# A helical minibinder against a DUF4286 family protein

The starting design was a 91-residue minibinder that lay with its first and third helices against a DUF4286 family protein from Cytophagales. All effects on binding described here were estimated from modeled structures, and none has been tested experimentally.

Target sequence: MLGFITLIFVPGISQTSHMAAKPNETVWVVAYPVKASKRAQYERFVHEIFWPGAKKLSVAEQKIFKQTRILHPTKADADGYYSYLFIMDPVIKGADYDIASLLTKMYGEPKGKEYFKLFTDAVKPNSYKEYIVTQSKD

Starting binder sequence: MKLSPEGEQRREQELLRARGKYMYTLSMMLAEADNGGKYSPAAIQSIADLVAAIQRDFPDDAQFLGRVDFLLRAWPEPESLAAVLRKARAQ

Computed backbone of the complex, before any changes:
Amino acid sequence: MLGFITLIFVPGISQTSHMAAKPNETVWVVAYPVKASKRAQYERFVHEIFWPGAKKLSVAEQKIFKQTRILHPTKADADGYYSYLFIMDPVIKGADYDIASLLTKMYGEPKGKEYFKLFTDAVKPNSYKEYIVTQSKD
Amino acid sequence: MKLSPEGEQRREQELLRARGKYMYTLSMMLAEADNGGKYSPAAIQSIADLVAAIQRDFPDDAQFLGRVDFLLRAWPEPESLAAVLRKARAQ
Repeated sequence: MLGFITLIFVPGISQTSHMAAKPNETVWVVAYPVKASKRAQYERFVHEIFWPGAKKLSVAEQKIFKQTRILHPTKADADGYYSYLFIMDPVIKGADYDIASLLTKMYGEPKGKEYFKLFTDAVKPNSYKEYIVTQSKD
Repeated sequence: MKLSPEGEQRREQELLRARGKYMYTLSMMLAEADNGGKYSPAAIQSIADLVAAIQRDFPDDAQFLGRVDFLLRAWPEPESLAAVLRKARAQ
């Protein structure tokens, strides 16, 4: 029932706007290990600052956020950090995915820097995991 | 030289990884080194070395180098960082 009403999208939804890569398209998965004590700060950064800031970008740049999913960890990693995922699915060729750059475009230099430090303070220094993969036909 | 569609895709994936790693490293270095808009000489040198490596690895990628430039300008520092950026771009 909900999918039927929710999927009536004649206006404002492009046939090229997809949340999932087609076979052979590139997907980029990034995991940021977040300090256990900073999970609330990280989640507020992502959901209250970064994602809402997309409205301040060009329509083309907003597509970055429409094609990126945020996944929350259900438990800690072995080292006590909590791995939060961004899944770029599919990757947009030529797009700027850099968090600091995007924040600066959204909020300007002073606020963009301030907000980026909320991210850097929450994540494990000099550490992240990434996977660049190809969507299978299945 | 022309690659197959699969060869082009692998090349683009390798470039995505390399550019992503460079930008993330640069962003983290700038944020860590920033102390009220001031940078130590050691931090400036480390940033300059990274920018030089980026320019060496991506000399003809104007779009990517433009992103690097944008990021560096968004993290303004007195004369010293601007001078380091100019030197790194000249190499």

Helix 1 ran from the target's strands, around Trp28 and Ile132, past Tyr32 and Tyr128 to the helical surface at Phe116 and Thr120. Helix 3 covered the target from the loop at Gly94 to Lys113. Each new design was made from, and compared with, the best one so far, called the working design.

## The long face of helix 1 and its neighbors

The first design carried R17K+Y24V. The binder's Arg17 had formed a salt bridge with the target's Glu130 and leaned on Ile132, while Tyr24 sat among the target's Tyr32, Phe119 and Tyr128. Predicted affinity was far lower, and no reliable bound arrangement emerged. Valine probably could not fill the space between those aromatic rings, although the shorter lysine may also have mattered.

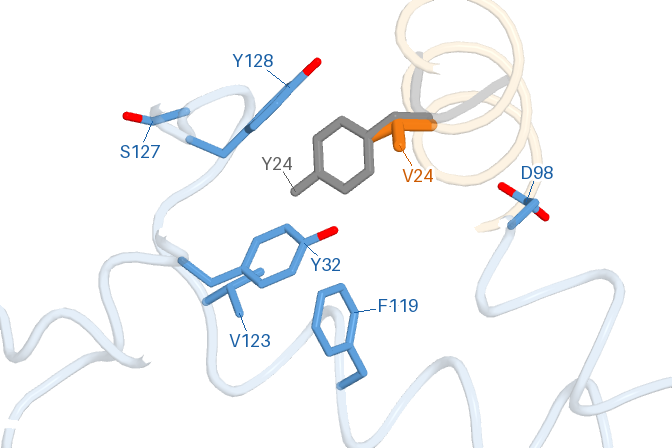
Y24V overlaid on the earlier pose near the target's Tyr32, Phe119 and Tyr128, with the old side chain gray, the new one orange and target residues blue. Each close-up shows one of several predicted models, with close polar atoms joined by dashes; the discussion ignores those that don't recur across predictions.

R17M+R67K changed the same arginine along with the binder's Arg67, which hydrogen-bonded to the target's backbone at Gly94 and Ala95 and rested against Asp96. The result was a much lower predicted affinity. Lys67 kept those contacts, whereas Met17 touched the target's Glu130 and Ile132 without a salt bridge. Losing the charge pair was a plausible cost, but lysine may also have held the loop less firmly.

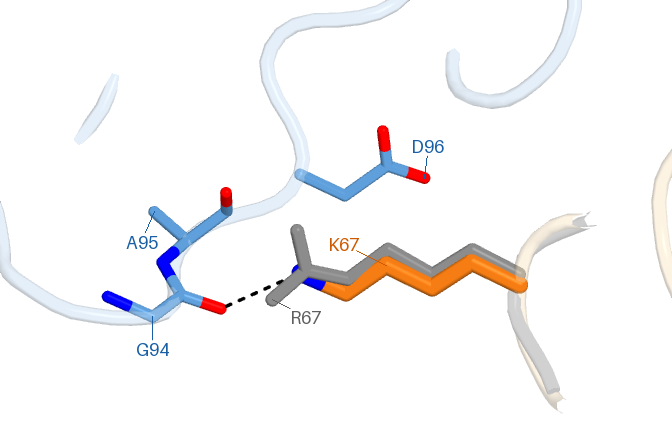
R67K beside the target's Gly94, Ala95 and Asp96.

In K21M+W75Q, the binder's Lys21 had only grazed the target's Tyr128, while Trp75 lay against Lys113 and Phe116. Predicted affinity fell sharply, and the binder could not be placed with confidence. Glutamine lacks tryptophan's broad ring, so lost cover over the target's Phe116 seemed the likelier cause.

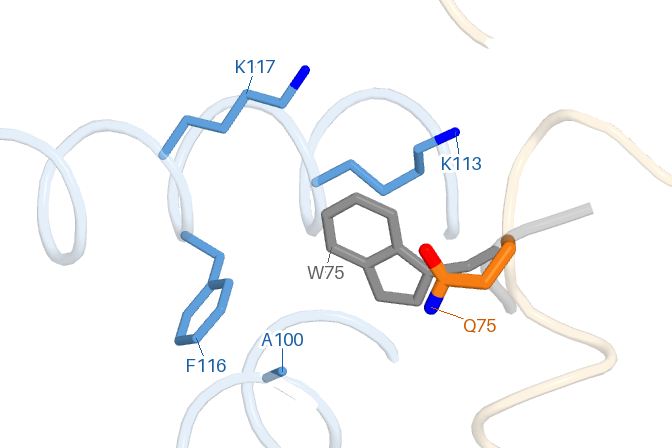
W75Q overlaid on the earlier pose near the target's Lys113 and Phe116.

Y24F+F70T altered the binder's Tyr24, in its aromatic cluster, and Phe70, which spanned the target's Ser101, Thr104 and Lys105. This design was far lower in predicted affinity. Phe24 met the target's Tyr32, Val123 and Tyr128 but no longer Phe119, and Thr70 reached only Thr104. Elsewhere contacts shifted, and the binder's Ser27 lost its hydrogen bond to the target's Asp98. Shrinking position 70 may have unsettled the fit, though neither mutation was tested alone.

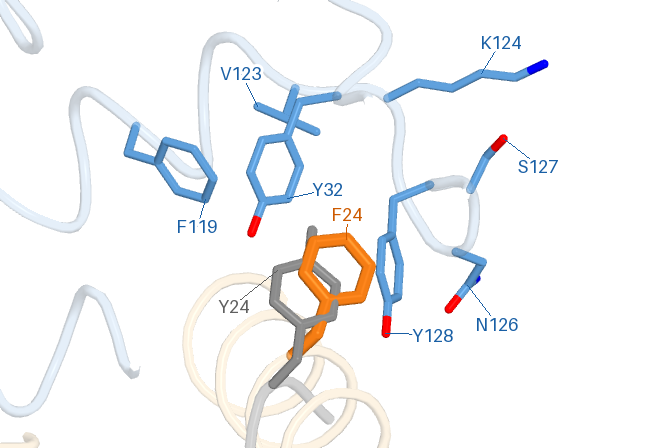
Y24F among the target's Tyr32, Phe119, Val123 and Tyr128.

## The surface around the target's Asp98

Next came M23L+L71M, at binder residues that rested on the target's Asp98 and Ala100, respectively. Predicted affinity dropped a long way, with no dependable model of the complex. Both swaps preserved hydrophobic character, so shape may have mattered here, but the contacts did not explain so large a loss.

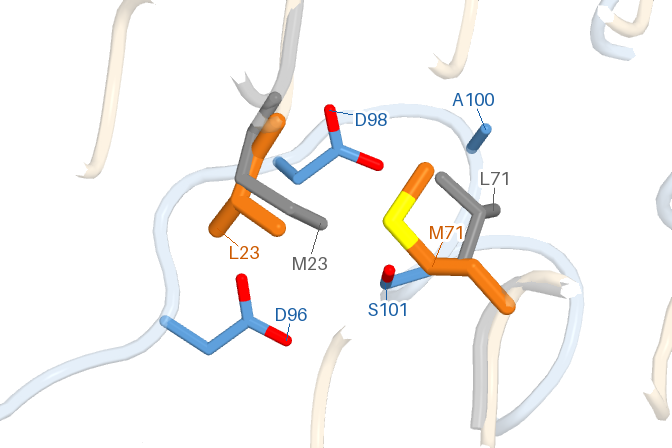
L71M and M23L overlaid on the earlier pose near the target's Asp98, Ala100 and Ser101.

The binder's Ser27 hydrogen-bonded to the target's Asp98 and touched Phe116, while Pro76 just brushed Glu109 and Lys113. Changing both, in S27D+P76R, gave a much lower predicted affinity and left the binding mode uncertain. Aspartate would have put a negative charge beside the target's Asp98, probably turning a hydrogen bond into repulsion.

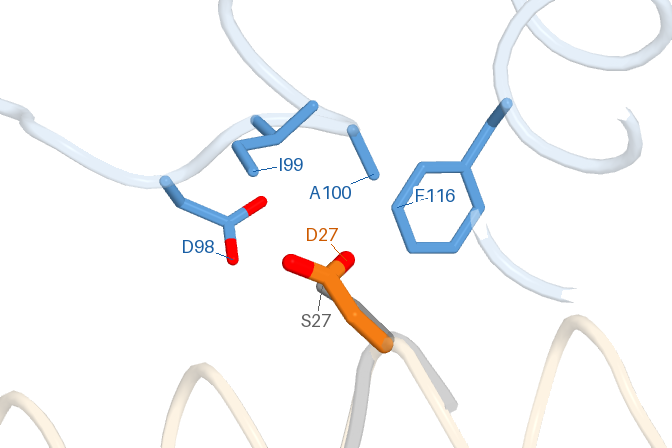
S27D overlaid on the earlier pose near the target's Asp98 and Phe116.

E12A+S27E replaced that serine again, together with the binder's Glu12, which lay against the target's Lys93. Predicted affinity was far lower, and no convincing complex formed. Glutamate would have brought the same charge as aspartate, with more bulk. The two designs suggested that an acid was unsuitable at position 27, although each carried a second mutation.

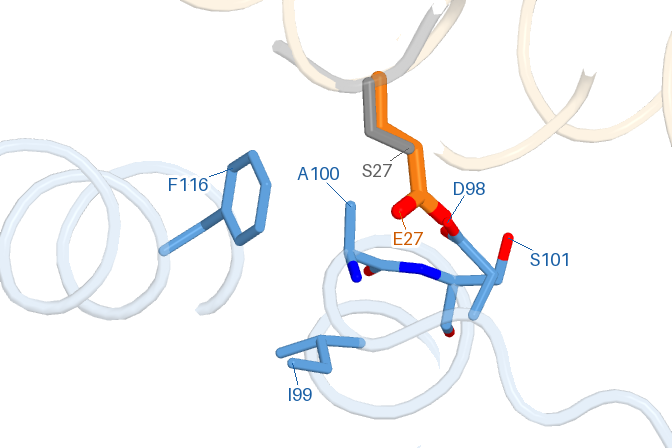
S27E overlaid on the earlier pose near the target's Asp98, Ala100 and Phe116.

## The target's loop, strands and aromatic cluster

R67A+A74E changed the binder's Arg67, the partner of the target's Gly94 and Ala95, and Ala74, which lightly touched Thr104, Glu109 and Lys113. A steep fall in predicted affinity followed, with no trustworthy placement. Alanine has no side-chain donor for the loop's carbonyls, and the new glutamate may have been repelled by the target's Glu109.

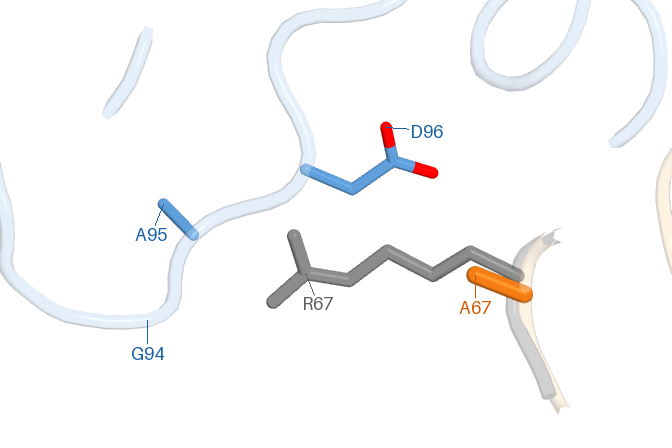
R67A overlaid on the earlier pose near the target's Gly94, Ala95 and Asp96.

In L16E+M23I, the binder's Leu16 had nestled against the target's Trp28, Val91 and Ile132, and Met23 against Asp98. Predicted affinity came out much lower, and the model settled on no clear arrangement. Burying a carboxylate in that hydrophobic patch would have cost it its surrounding water. Isoleucine, branched close to the backbone, may also have fitted poorly.

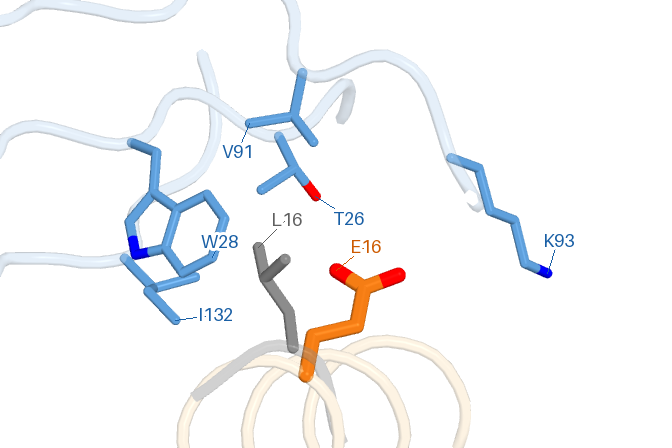
L16E beside the target's Trp28, Val91 and Ile132.

Y24D+R67Y replaced both the binder's ring in the aromatic cluster and its arginine at the target's Gly94 loop. Here predicted affinity was far lower, and the docking was unreliable. Aspartate would have set a charge among nonpolar rings, while a rigid tyrosine was unlikely to reproduce arginine's hydrogen bonds.

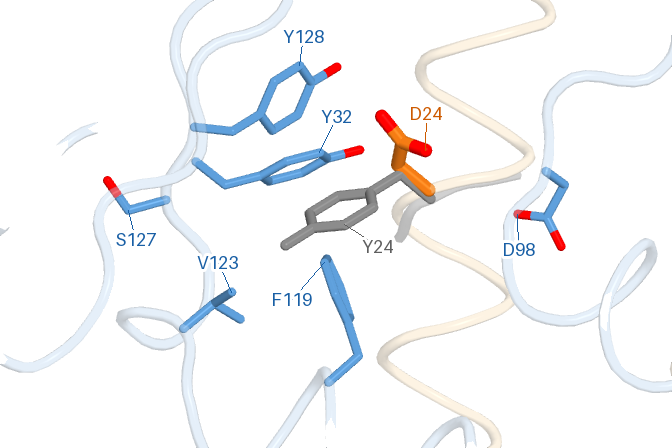
Y24D overlaid on the earlier pose near the target's Tyr32, Phe119 and Tyr128.

Y24N+D34L paired another mutation at the aromatic cluster with one at the binder's Asp34, which formed salt bridges with the target's Lys113 and Lys117. The pair had a much lower predicted affinity and no well-defined bound position. Leucine could not pair with the lysines. Asparagine, like valine and aspartate before it, lacked the ring that position 24 appeared to need.

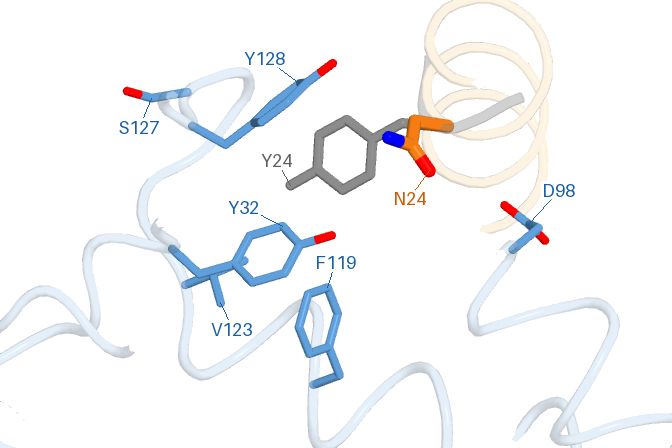
Y24N overlaid on the earlier pose near the target's Tyr32, Phe119 and Tyr128.

## The edges of the interface

M28W+M29R changed neighbors on helix 1: Met28 touched the target's Thr120, and Met29 had no consistent partner. Predicted affinity was higher, and this became the working design. Trp28 kept Thr120 and spread across the target's Val123, Lys124, Pro125 and Asn126, while Arg29 made no lasting contact. The binder's Tyr24 and Thr25 also reached this loop, although Gln13 and Ser27 lost hydrogen bonds to the target's Thr134 and Asp98. The large indole covering more of the loop was the likeliest explanation, but an indirect contribution from Arg29 remained possible.

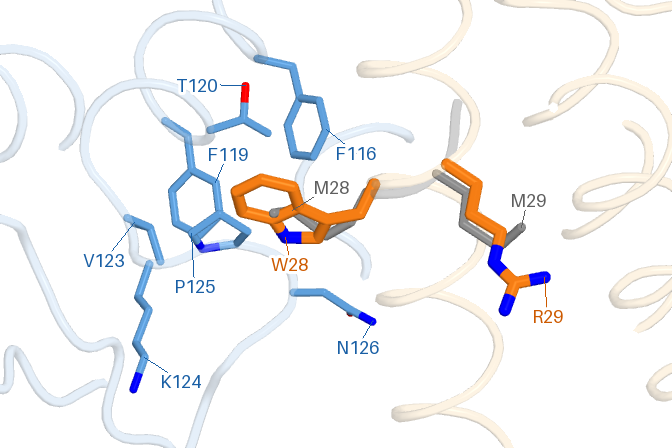
M28W and M29R near the target's Thr120, Val123, Lys124, Pro125 and Asn126.

On that background, Q9L+K21Q replaced the binder's Gln9, hydrogen-bonded to the backbone of the target's Asn24, and Lys21, at the fringe of Tyr128. Predicted affinity was about the same, so the working design stayed. Leu9 only skimmed the target. Gln21 hydrogen-bonded to the target's Glu130 as the binder's Arg17 lost its salt bridge there, and Gln13 regained its bond to the target's Thr134. These polar losses and gains may have canceled.

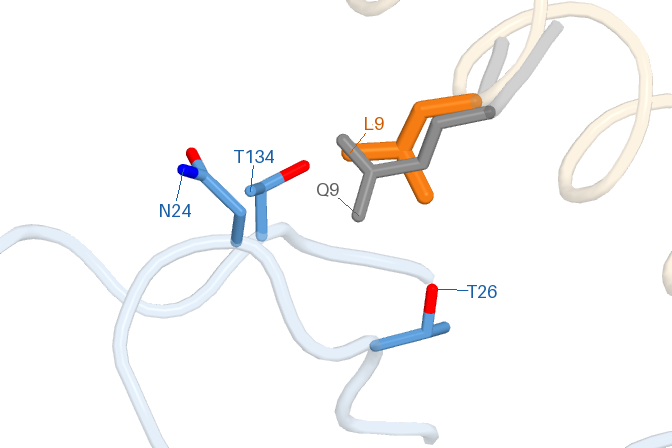
Q9L near the target's Asn24, Thr26 and Thr134.

D34L+W75R changed the binder's Asp34, paired with the target's Lys113 and Lys117, and Trp75, which lay on Lys113 and Phe116. Predicted affinity was much lower, with no credible complex. Removing an acid and adding a base beside two lysines probably created repulsion, on top of losing the tryptophan ring.

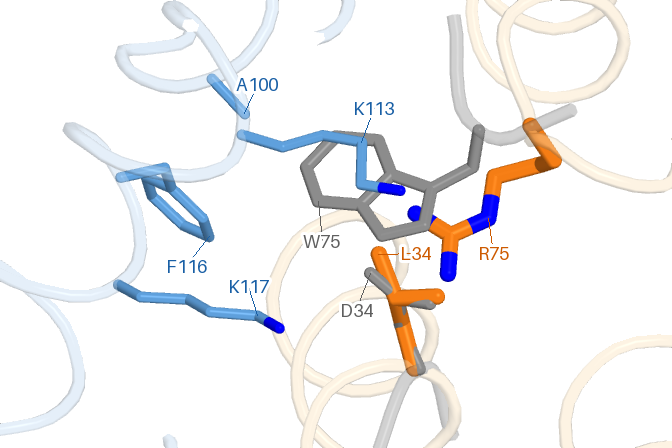
W75R and D34L overlaid on the earlier pose near the target's Lys113, Phe116 and Lys117.

## The contacts of helix 3 and the middle of helix 1

In T25V+R67M, the binder's Thr25 had hydrogen-bonded to the target's Asn126, and Arg67 to the backbone of Gly94 and Ala95. The design had a far lower predicted affinity, and its placement was unresolved. Valine and methionine roughly matched the old shapes but could not donate side-chain hydrogen bonds, which likely left polar target groups unsatisfied.

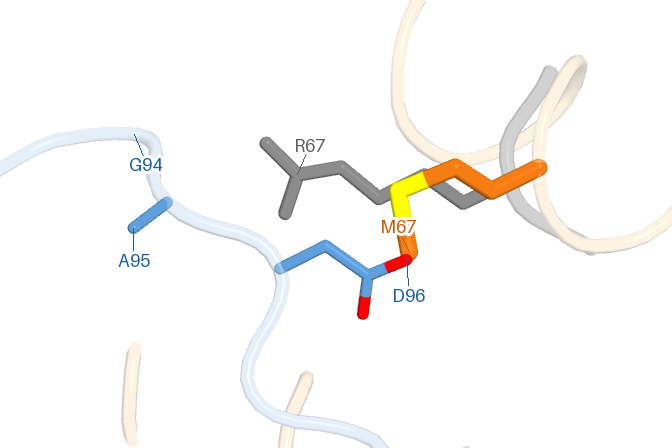
R67M overlaid on the earlier pose near the target's Gly94, Ala95 and Asp96.

A74S+P76E altered binder residues that by now rested on the target's Thr104 and Glu109, respectively. Predicted affinity was essentially unchanged, and the mutations were not kept. Ser74 still touched Thr104, whereas Glu76 had no stable partner. Salt bridges from the binder's Arg17 and Asp34 to the target's Glu130 and Lys113 disappeared, suggesting that neither was essential on this background.

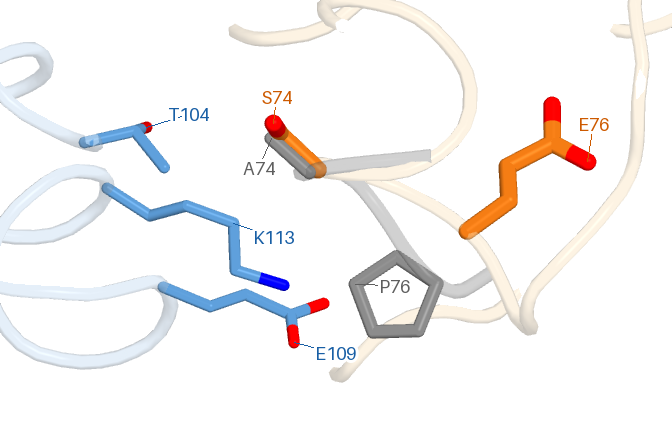
A74S and P76E near the target's Thr104, Glu109 and Lys113.

Y24F+A74V revisited the binder's Tyr24, which now touched the target's Tyr32, Phe119, Asn126, Ser127 and Tyr128 and hydrogen-bonded to the Ser127 backbone, along with Ala74, next to the target's Thr104. Predicted affinity was higher, and both mutations were carried forward. Phe24 kept all those neighbors without the hydrogen bond. Val74 added contact with the target's Glu109, and its backbone hydrogen-bonded to Lys113.

Elsewhere, the binder's Lys21 paired with the target's Glu130 and Ser27 recovered its bond to Asp98, though a few peripheral contacts were lost. Valine may have filled its space better, but the mutations could not be credited separately. The result also pointed to F70T as the likelier problem in Y24F+F70T, allowing for the different background.

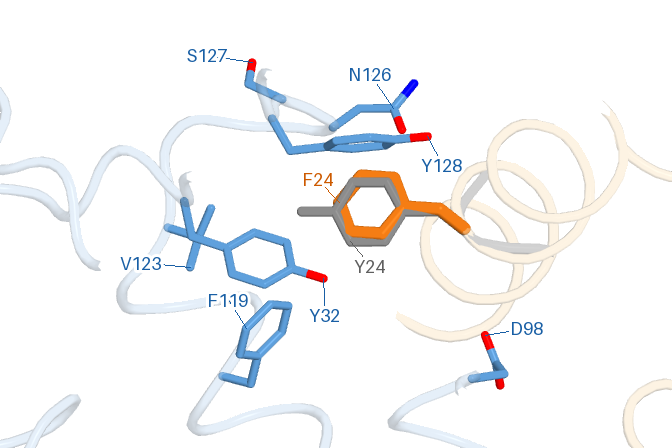
Y24F among the target's Tyr32, Phe119, Asn126, Ser127 and Tyr128.

## The whole interface

That design was the best overall. It differed from the start by Y24F+M28W+M29R+A74V, and had a confidently modeled interface and a far higher predicted affinity.

Final binder sequence: MKLSPEGEQRREQELLRARGKYMFTLSWRLAEADNGGKYSPAAIQSIADLVAAIQRDFPDDAQFLGRVDFLLRVWPEPESLAAVLRKARAQ

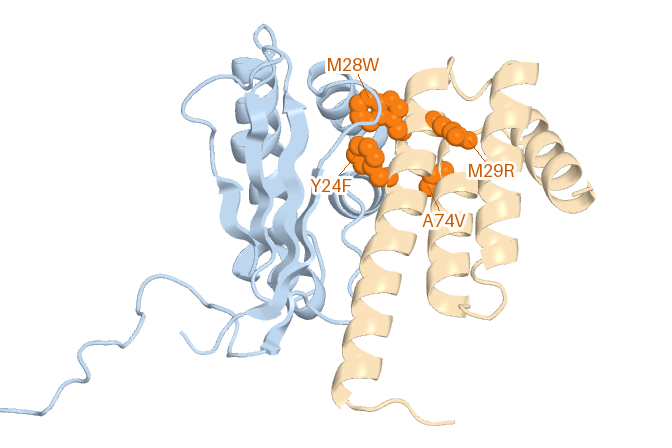
The final complex, with the target pale blue, the binder pale orange and side chains that differ from the start as orange spheres.

Because mutations came in pairs, the preferences at single positions were inferences. The predictions favored large nonpolar binder side chains over much of this surface: an aromatic ring at 24 among the target's Tyr32, Phe119 and Tyr128, tryptophan at 28 along Thr120 to Asn126, and tryptophan at 75 over Phe116. The binder's Leu16 suited the target's hydrophobic strand patch, while Met23, Phe70, Leu71 and a compact Val74 completed the fit.

Around these, the predictions favored the binder's Arg67 at the target's Gly94 loop, a small neutral Ser27 beside Asp98, Asp34 near Lys117, and a basic or hydrogen-bonding partner for Glu130. Binder positions 9, 21 and 76 tolerated some change. The predictions argued against acids at binder positions 16, 24, 27 and 74, against replacing Arg67, and against giving up the rings at 24, 70 and 75.